# Side-chain substitutions in a minibinder against an HNH endonuclease motif protein

The target was an HNH endonuclease signature motif containing protein from Enterobacterales.

Target sequence: MIDWGEVFEYRDGFLYWKKHHGRAAAGMLAGCKMKNGYWCIRYAGTLHYAHRIIWEMHNGPIPKGYQIDHIWHDRLDNRIENLRLVTVTENNRNQSKLKTNKSGVTGVHWDKKRKKWVATIWINNKIKYLGGFENIVDAITVRKSAEMELGYHENHGIGV

Starting binder: QELEELNKLIDLLEIGLSSDESGAKKVLEEIEEYHKKNGNSDKLSRVIKLIENDEKLMRRFFREIAKDLKKYRAAQ

Predicted structure:
């Protein structure tokens, strides 16, 4: 992964060259608006979306099967607070349908019969049971751990 | 009592977010110890090995858990 922090300085939704690059002097605004309506930057022979660079500078690598979406419907507003990680697959839609049942947290619900917090996650078109926990903190942490593992393994070609 | 433990962990995670790599590793160890007390340490061991040497991934882990804990707190 390219260390974008060595190449660019981020300011208010835009990227600026830290060093001279091609015809651009250090400190100049990087990239331009493309016909597709996105702000893009050519670097090392490859065209990059500015919003993807900005997100990676703040949050690390984008997992495979995910993309960066604009929260407020302006594709040129690339401020980090307007960017979110989303999936392009049915798995992410199915994650949003998982029970929350008074927890307010996707995939974590109270099972009254068992008297436990149950954590579930959608993987490979099936709901996977992650465990039942007396403590809500355990359920939430385990659920998030599974999300991180899923994103990591998909990025490296290994299933969860 | 549950609320006190919840707030304590949220504060710990936010300390990890504002710490250097060494401090973040200490926070990660404290999170693992919390779950070890509850008999769930083996459920976290894989993610810890994946992230323990990557400061950005550790911070993402802390941020996402804190976000979900705050969602739970607000829903109560």
């Amino acid at each position: 992964m390219i260390d974008w922090g060595e190449v660019f300085e981020y300011r208010d939704g835009f990227l600026y060259w830290k060093k001279h690059h091609g015809r651009a002097a250090a400190g100049m605004l990087a990239g331009c608006k493309m016909k597709n309506g996105y702000w893009c930057i050519r670097y090392a022979g490859t065209l990059h979306y500015a919003h993807r660079i900005i997100w990676e500078m703040h949050n690390g690598p984008i997992p495979k099967g995910y993309q960066i979406d604009h929260i407020w419907h302006d594709r040129l507003d690339n401020r980090i607070e307007n960017l979110r990680l989303v999936t392009v697959t049915e798995n992410n839609r199915n994650q949003s349908k998982l029970k929350t049942n008074k927890s307010g947290v996707t995939g974590v619900h109270w099972d009254k019969k068992r008297k436990k917090w149950v954590a579930t996650i959608w993987i490979n078109n099936k709901i996977k049971y992650l465990g039942g926990f007396e403590n809500i903190v355990d359920a939430i942490t385990v659920r998030k751990s599974a999300e991180m593992e899923l994103g990591y393994h998909e990025n490296h070609g290994i299933g969860v | 009592q549950e609320l006190e433990e919840l707030n304590k962990l949220i504060d710990l995670l936010e300390i990890g977010l504002s710490s250097d790599e060494s401090g973040a590793k200490k926070v990660l160890e404290e999170i693992e110890e919390y779950h070890k007390k509850n008999g769930n340490s083996d459920k976290l061991s894989r993610v810890i090995k994946l992230i323990e040497n990557d400061e950005k991934l550790m911070r993402r882990f802390f941020r996402e858990i804190a976000k979900d804990l705050k969602k739970y707190r607000a829903a109560q």

All structures and outcomes here were computed, and experiments might show otherwise.

## The first helix and target Val137

The first trial, Leu9Met, changed a binder leucine that rested on target Val137. With this substitution, binding was predicted to be better, and the variant became the incumbent, the design to beat. Met9 kept the same partner, while binder Glu5 gained a hydrogen bond to target Asn135. The more flexible methionine may have let the helix settle more favorably.

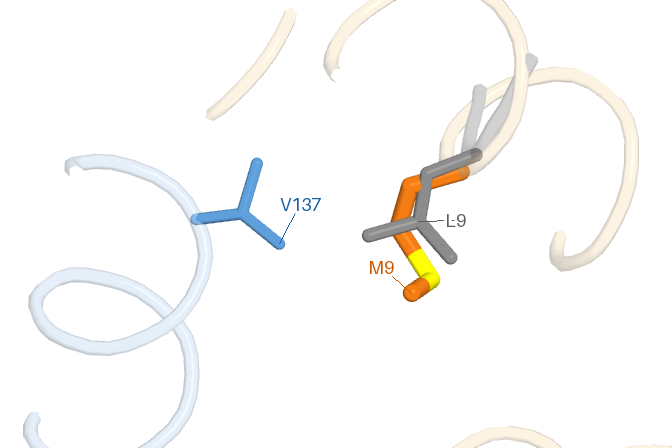
Leu9Met beside target Val137, with the old side chain gray, the new one orange and the target blue. In every panel, a dashed line is a polar contact in that particular model; the text counts only contacts that most of the models share.

## The face along the target helix

Val47Gln and Ile65Tyr came together. Val47 had touched target Ser145 and Met148, and Ile65 target Thr141 and Lys144. Relative to the incumbent, predicted binding deteriorated sharply. Gln47 and Tyr65 hydrogen-bonded to target Glu149 and Thr141 respectively, but binder Glu64 lost its salt bridge to target Lys144. The new bonds probably could not repay the cost of fitting larger, more polar groups here.

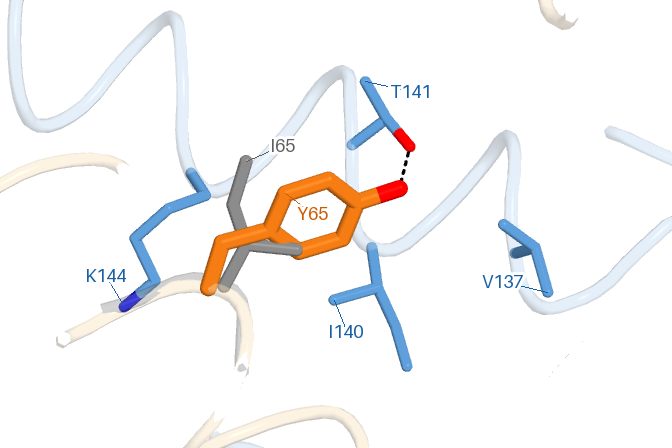
Ile65Tyr among target Val137, Ile140, Thr141 and Lys144.

Leu44Tyr and Tyr72Val replaced a leucine lying on target Thr141 and Val142, and a tyrosine spanning target Ser103, Trp117, Ile136 and Ile140. The modelled binder gripped the target far worse. Of those partners, Tyr44 retained only Thr141 and Val72 only Ile136, and binder Gln76 lost its hydrogen bond to the backbone of target Lys102. Thinner packing at either site could have been responsible.

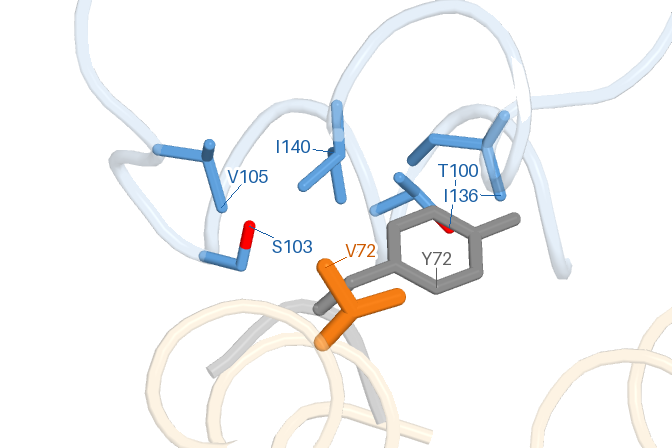
Tyr72Val with target Ser103, Val105, Ile136 and Ile140.

Asp68Phe exchanged an aspartate that touched target Val105 and formed a salt bridge with target Lys144. The variant was predicted to perform far worse than the incumbent. The ring lay against both residues and target Ile140, but the salt bridge was gone, the binder shifted and its Gln76 hydrogen bond broke. Added hydrophobic contact apparently did not replace the charge pair.

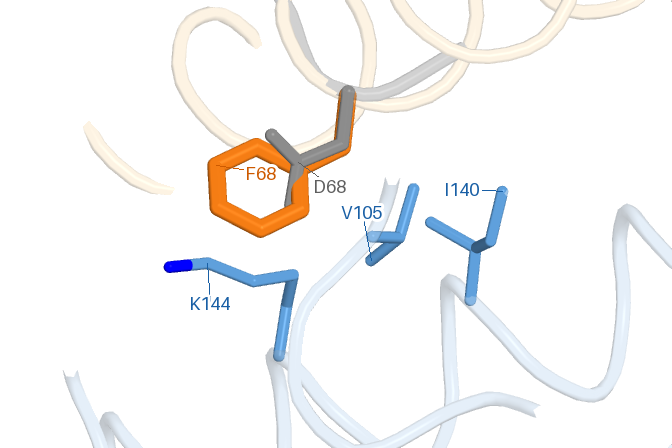
Asp68Phe beside target Val105, Ile140 and Lys144.

The next trial combined Asn40Thr and Leu69Arg. Asn40, in a binder loop, had touched target Phe133 and hydrogen-bonded to target Asp138, while Leu69 had covered target Val137 and Ile140. Binding was expected to be much poorer. The variant could not be placed reliably, so its contacts were unknown. A charge against two hydrophobic residues was a plausible cause, though the loop change may also have mattered.

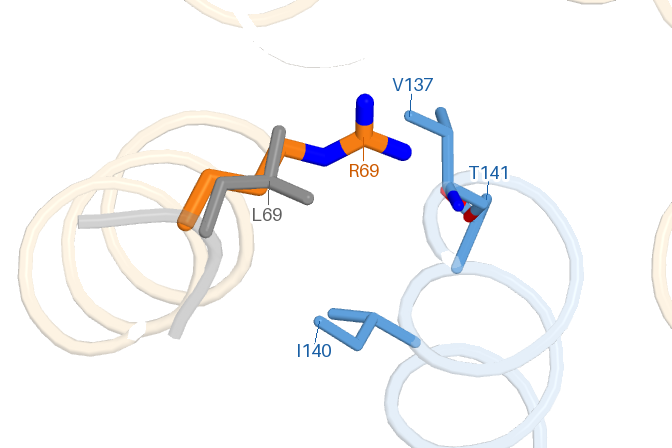
Leu69Arg, overlaid on the incumbent's pose, near target Val137, Ile140 and Thr141.

Lys43Val came with Asp68Arg. Lys43 had lain across target Phe133 and Val142 and bonded to the backbone of target Leu130, while Asp68 had paired with target Lys144. Computed binding fell steeply. The binder moved, Val43 met target Ser145 and Ala146, and binder Asn38 let go of target Asp138. Arg68 still touched Lys144, but now with a like charge. Both the shortened side chain and the charge reversal may have contributed.

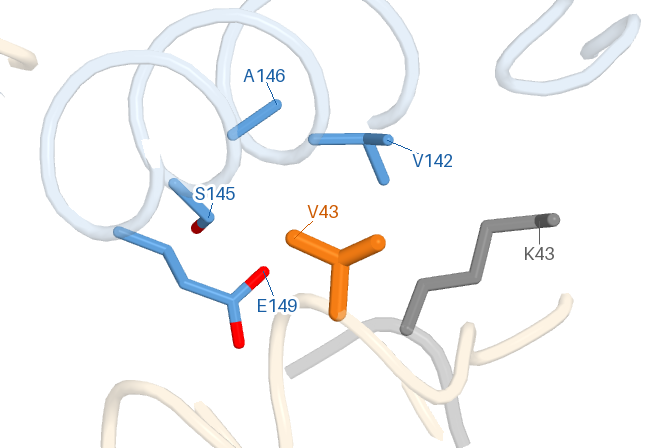
Lys43Val with target Val142, Ser145, Ala146 and Glu149.

Leu6Val and Ile65Leu altered a residue that only grazed target Val137 and one seated on target Thr141 and Lys144. With both, the binder was predicted to grip better, and it became the incumbent, retaining Met9. Val6 remained peripheral, Leu65 additionally reached target Ile140, and binder Phe61 gained contact with target Lys144. Leucine's shape may have suited this surface better, although neither substitution was tested alone.

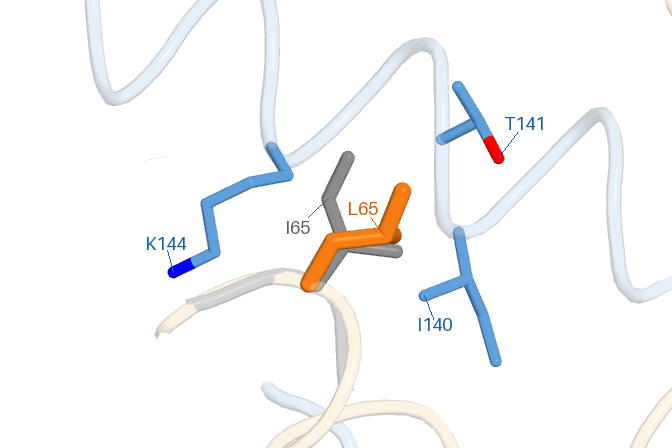
Ile65Leu against target Ile140, Thr141 and Lys144.

## The amino terminus and the edge at target Glu149

Gln1Ser changed the binder's first residue, which had no lasting contact with the target. The variant was predicted to perform on par with the incumbent and was not kept. Serine found no partner either, as might be expected at a free chain end.

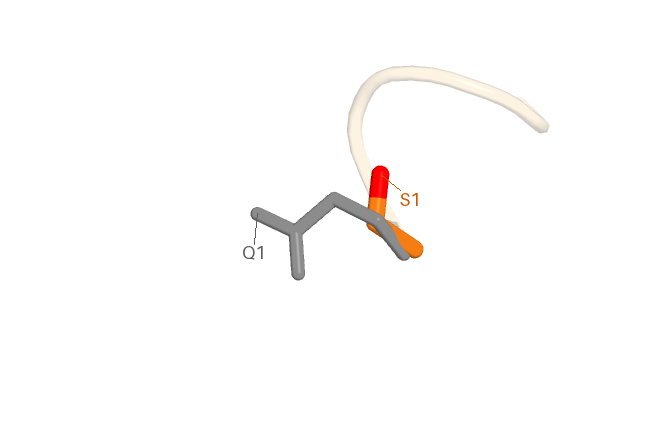
Gln1Ser, with no target residue near enough to be drawn.

Arg46Gly removed a side chain that formed a salt bridge with target Glu149. Predicted binding was comparable, and the incumbent stayed. Gly46 scarcely reached Glu149, but the backbone of binder Val47 gained a hydrogen bond to it. That bond may have compensated, or the bridge may have been worth little.

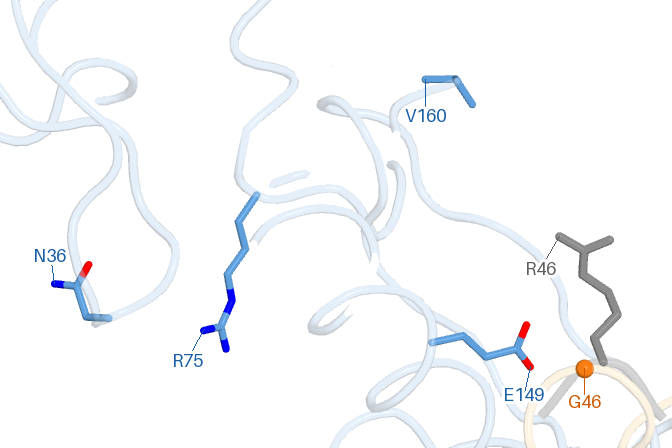
Arg46Gly with target Asn36, Arg75, Glu149 and Val160.

## The fourth helix and its neighbors

Asp68Tyr and Tyr72Leu changed a salt-bridge partner of target Lys144 and the ring lying on target Trp117. Relative to the incumbent, modelled binding deteriorated greatly. In a shifted pose, Tyr68 hydrogen-bonded to target Glu147 but offered Lys144 no charge, and Leu72 fell short of Trp117. As in earlier trials, losing the acid or the ring was a likely cause.

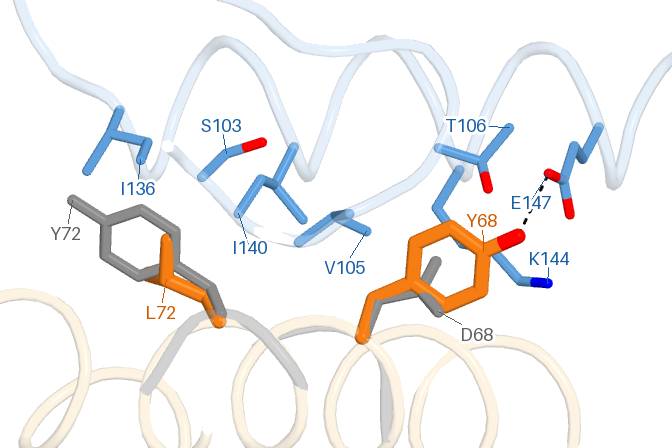
Asp68Tyr and Tyr72Leu among target Ser103, Val105, Ile136, Ile140, Lys144 and Glu147.

Ile51Glu was paired with Leu65Arg. Ile51 had brushed target Met148, whereas Leu65 had sat on target Ile140, Thr141 and Lys144. This binder was predicted to hold the target less well. The pose moved, Glu51 had no stable partner, and Arg65 made only glancing contacts. Loss of the leucine's packing seemed the likelier explanation.

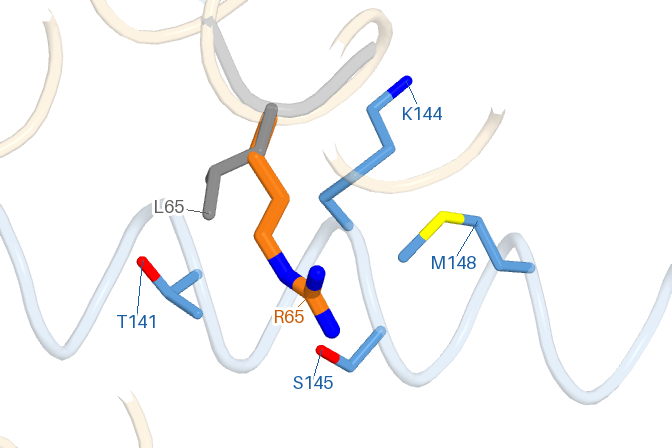
Leu65Arg near target Thr141, Lys144, Ser145 and Met148.

His35Arg and Leu65Ala replaced that same leucine and a histidine hydrogen-bonded to target Asp138. The variant performed worse than the incumbent in the prediction. Arg35 made a salt bridge with Asp138, but Ala65 reached only target Lys144, and the displaced binder lost hydrogen bonds from its Tyr34 and Asn38. Alanine may have left a gap, or arginine may have unsettled the second helix.

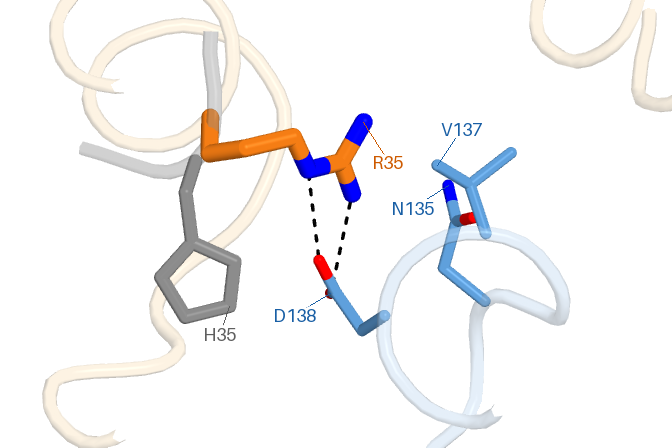
His35Arg beside target Asn135, Val137 and Asp138.

## The rim of the interface

Ile51Ala, on its own, trimmed the side chain that brushed target Met148. Binding was expected to be comparable, so the incumbent stood. Ala51 had no lasting contact, and binder Glu64 now touched Met148. This tolerance suggested that position 65 had mattered more in the Ile51Glu pair, though alanine could not speak for glutamate.

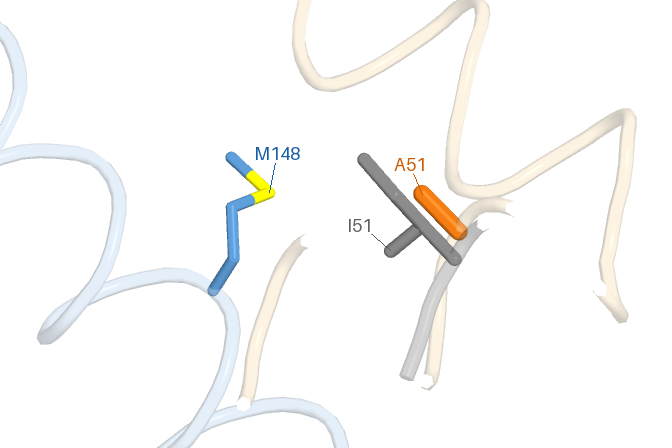
Ile51Ala near target Met148.

Ala75Asn lengthened a residue that skimmed the target loop from Lys102 to Gly104. Predicted binding was essentially unchanged, and the substitution was not retained. Asn75 bonded to the backbone of Lys102 and lay against Ser103 and Gly104. At this edge, the new bond may simply have replaced one to water.

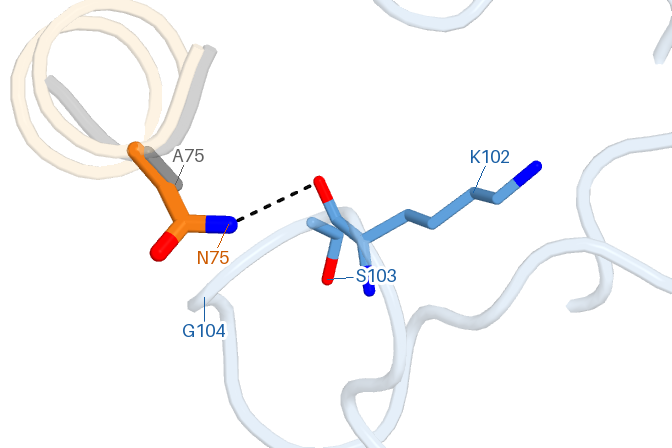
Ala75Asn alongside target Lys102, Ser103 and Gly104.

Glu2Lys reversed the charge of a residue that hydrogen-bonded to target Trp117 and touched target Ile136. The modelled grip was about the same, leaving the incumbent in place. Lys2 held neither contact, which implied that they had contributed little.

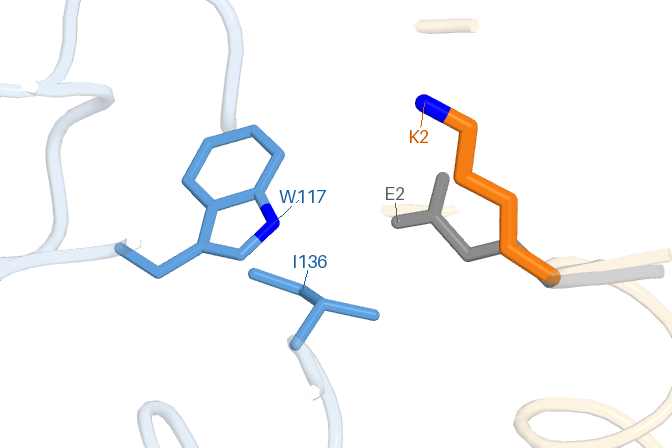
Glu2Lys near target Trp117 and Ile136.

Glu52Lys reversed another charge, at a position without a regular target partner. The variant was computed to be level with the incumbent and was not carried forward. Lys52 also stayed unengaged, which probably explained the indifference.

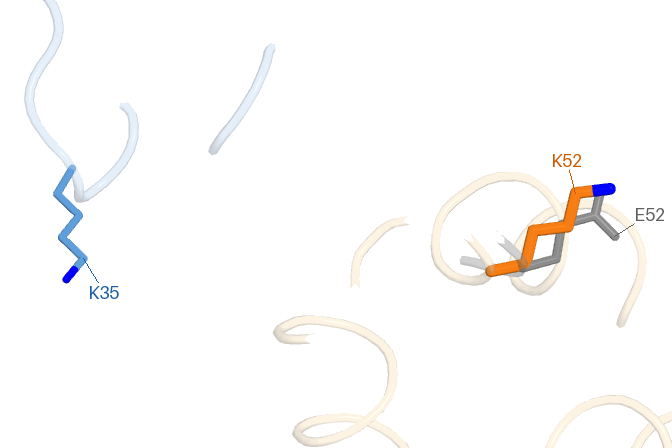
Glu52Lys with target Lys35.

Asn38Arg and Ser45Ala changed an asparagine hydrogen-bonded to target Asp138 and a serine that had no persistent contact. Predicted binding was again comparable, and the incumbent remained. Arg38 formed a salt bridge with Asp138 and touched target Asn135, while Ala45 stayed clear. One polar link to Asp138 seemed to serve about as well as another.

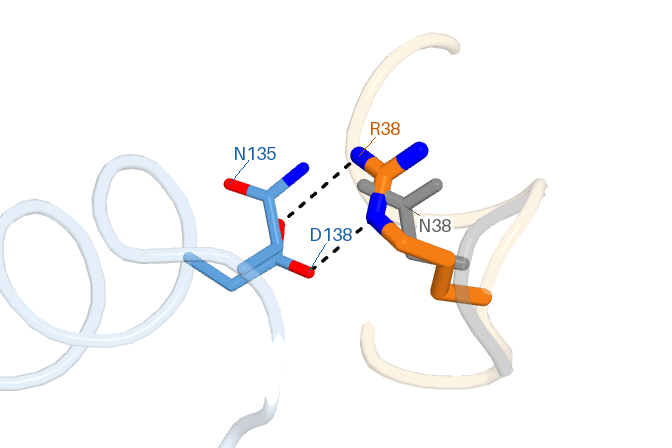
Asn38Arg beside target Asn135 and Asp138.

## The site between target Val105 and Lys144

Asp68Val replaced the aspartate that touched target Val105 and paired with target Lys144, but also lay near the like charge of target Glu147. Relative to the incumbent, predicted binding deteriorated. Val68 rested on target Val105 and Ile140, with no salt bridge. Every replacement tried here had lost that bridge, suggesting that it outweighed any repulsion from Glu147.

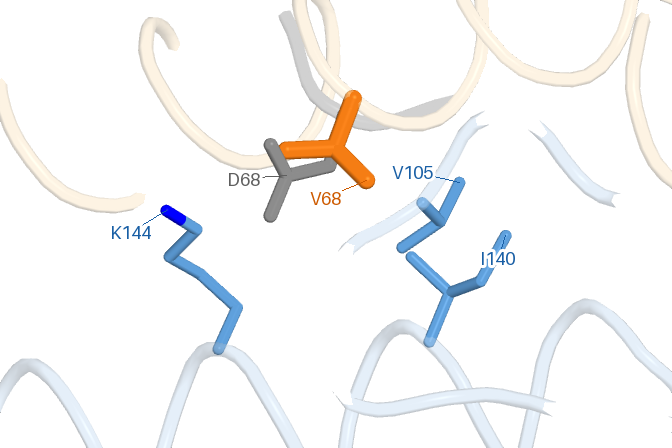
Asp68Val among target Val105, Ile140 and Lys144.

## The interface as a whole

The best design carried Leu6Val, Leu9Met and Ile65Leu. It was predicted to bind far better than the starting sequence, with a confidently modelled interface.

Final binder: QELEEVNKMIDLLEIGLSSDESGAKKVLEEIEEYHKKNGNSDKLSRVIKLIENDEKLMRRFFRELAKDLKKYRAAQ

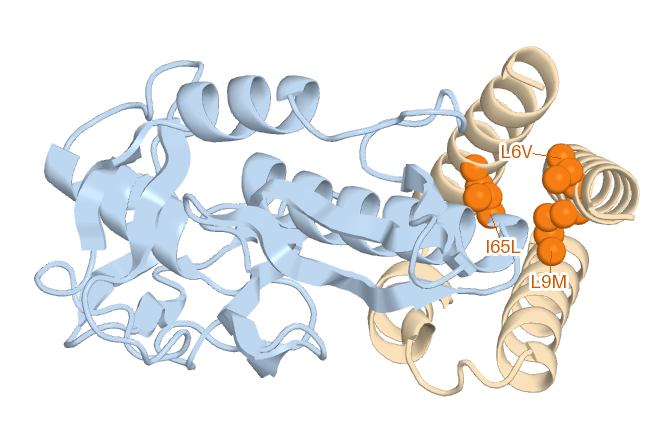
The final complex, with the target pale blue, the binder pale orange and the side chains that differ from the start as orange spheres.

The predictions favored aliphatic side chains along target Val137, Ile140, Thr141 and Val142: methionine at binder position 9 and leucines at 44, 65 and 69. They also favored binder Asp68 opposite target Lys144, and binder Tyr72 reaching target Trp117. Alongside these, the binder's polar His35, Asn38 and Asn40 engaged target Asp138, and its long Lys43 reached the target backbone. Among these preferences, only those at 9 and 68 rested on single substitutions.

Designs fared worse in the predictions when they lost the acid at 68, shortened 43 or 72, put tyrosine at 44 or 65, put arginine at 65 or 69, or combined Arg35 with Ala65. Binder positions 1, 2, 38, 45, 46, 51, 52 and 75 each tolerated a change. Well-fitted hydrophobic packing and the Asp68 charge pair appeared to count for more than extra polar bonds at the rim.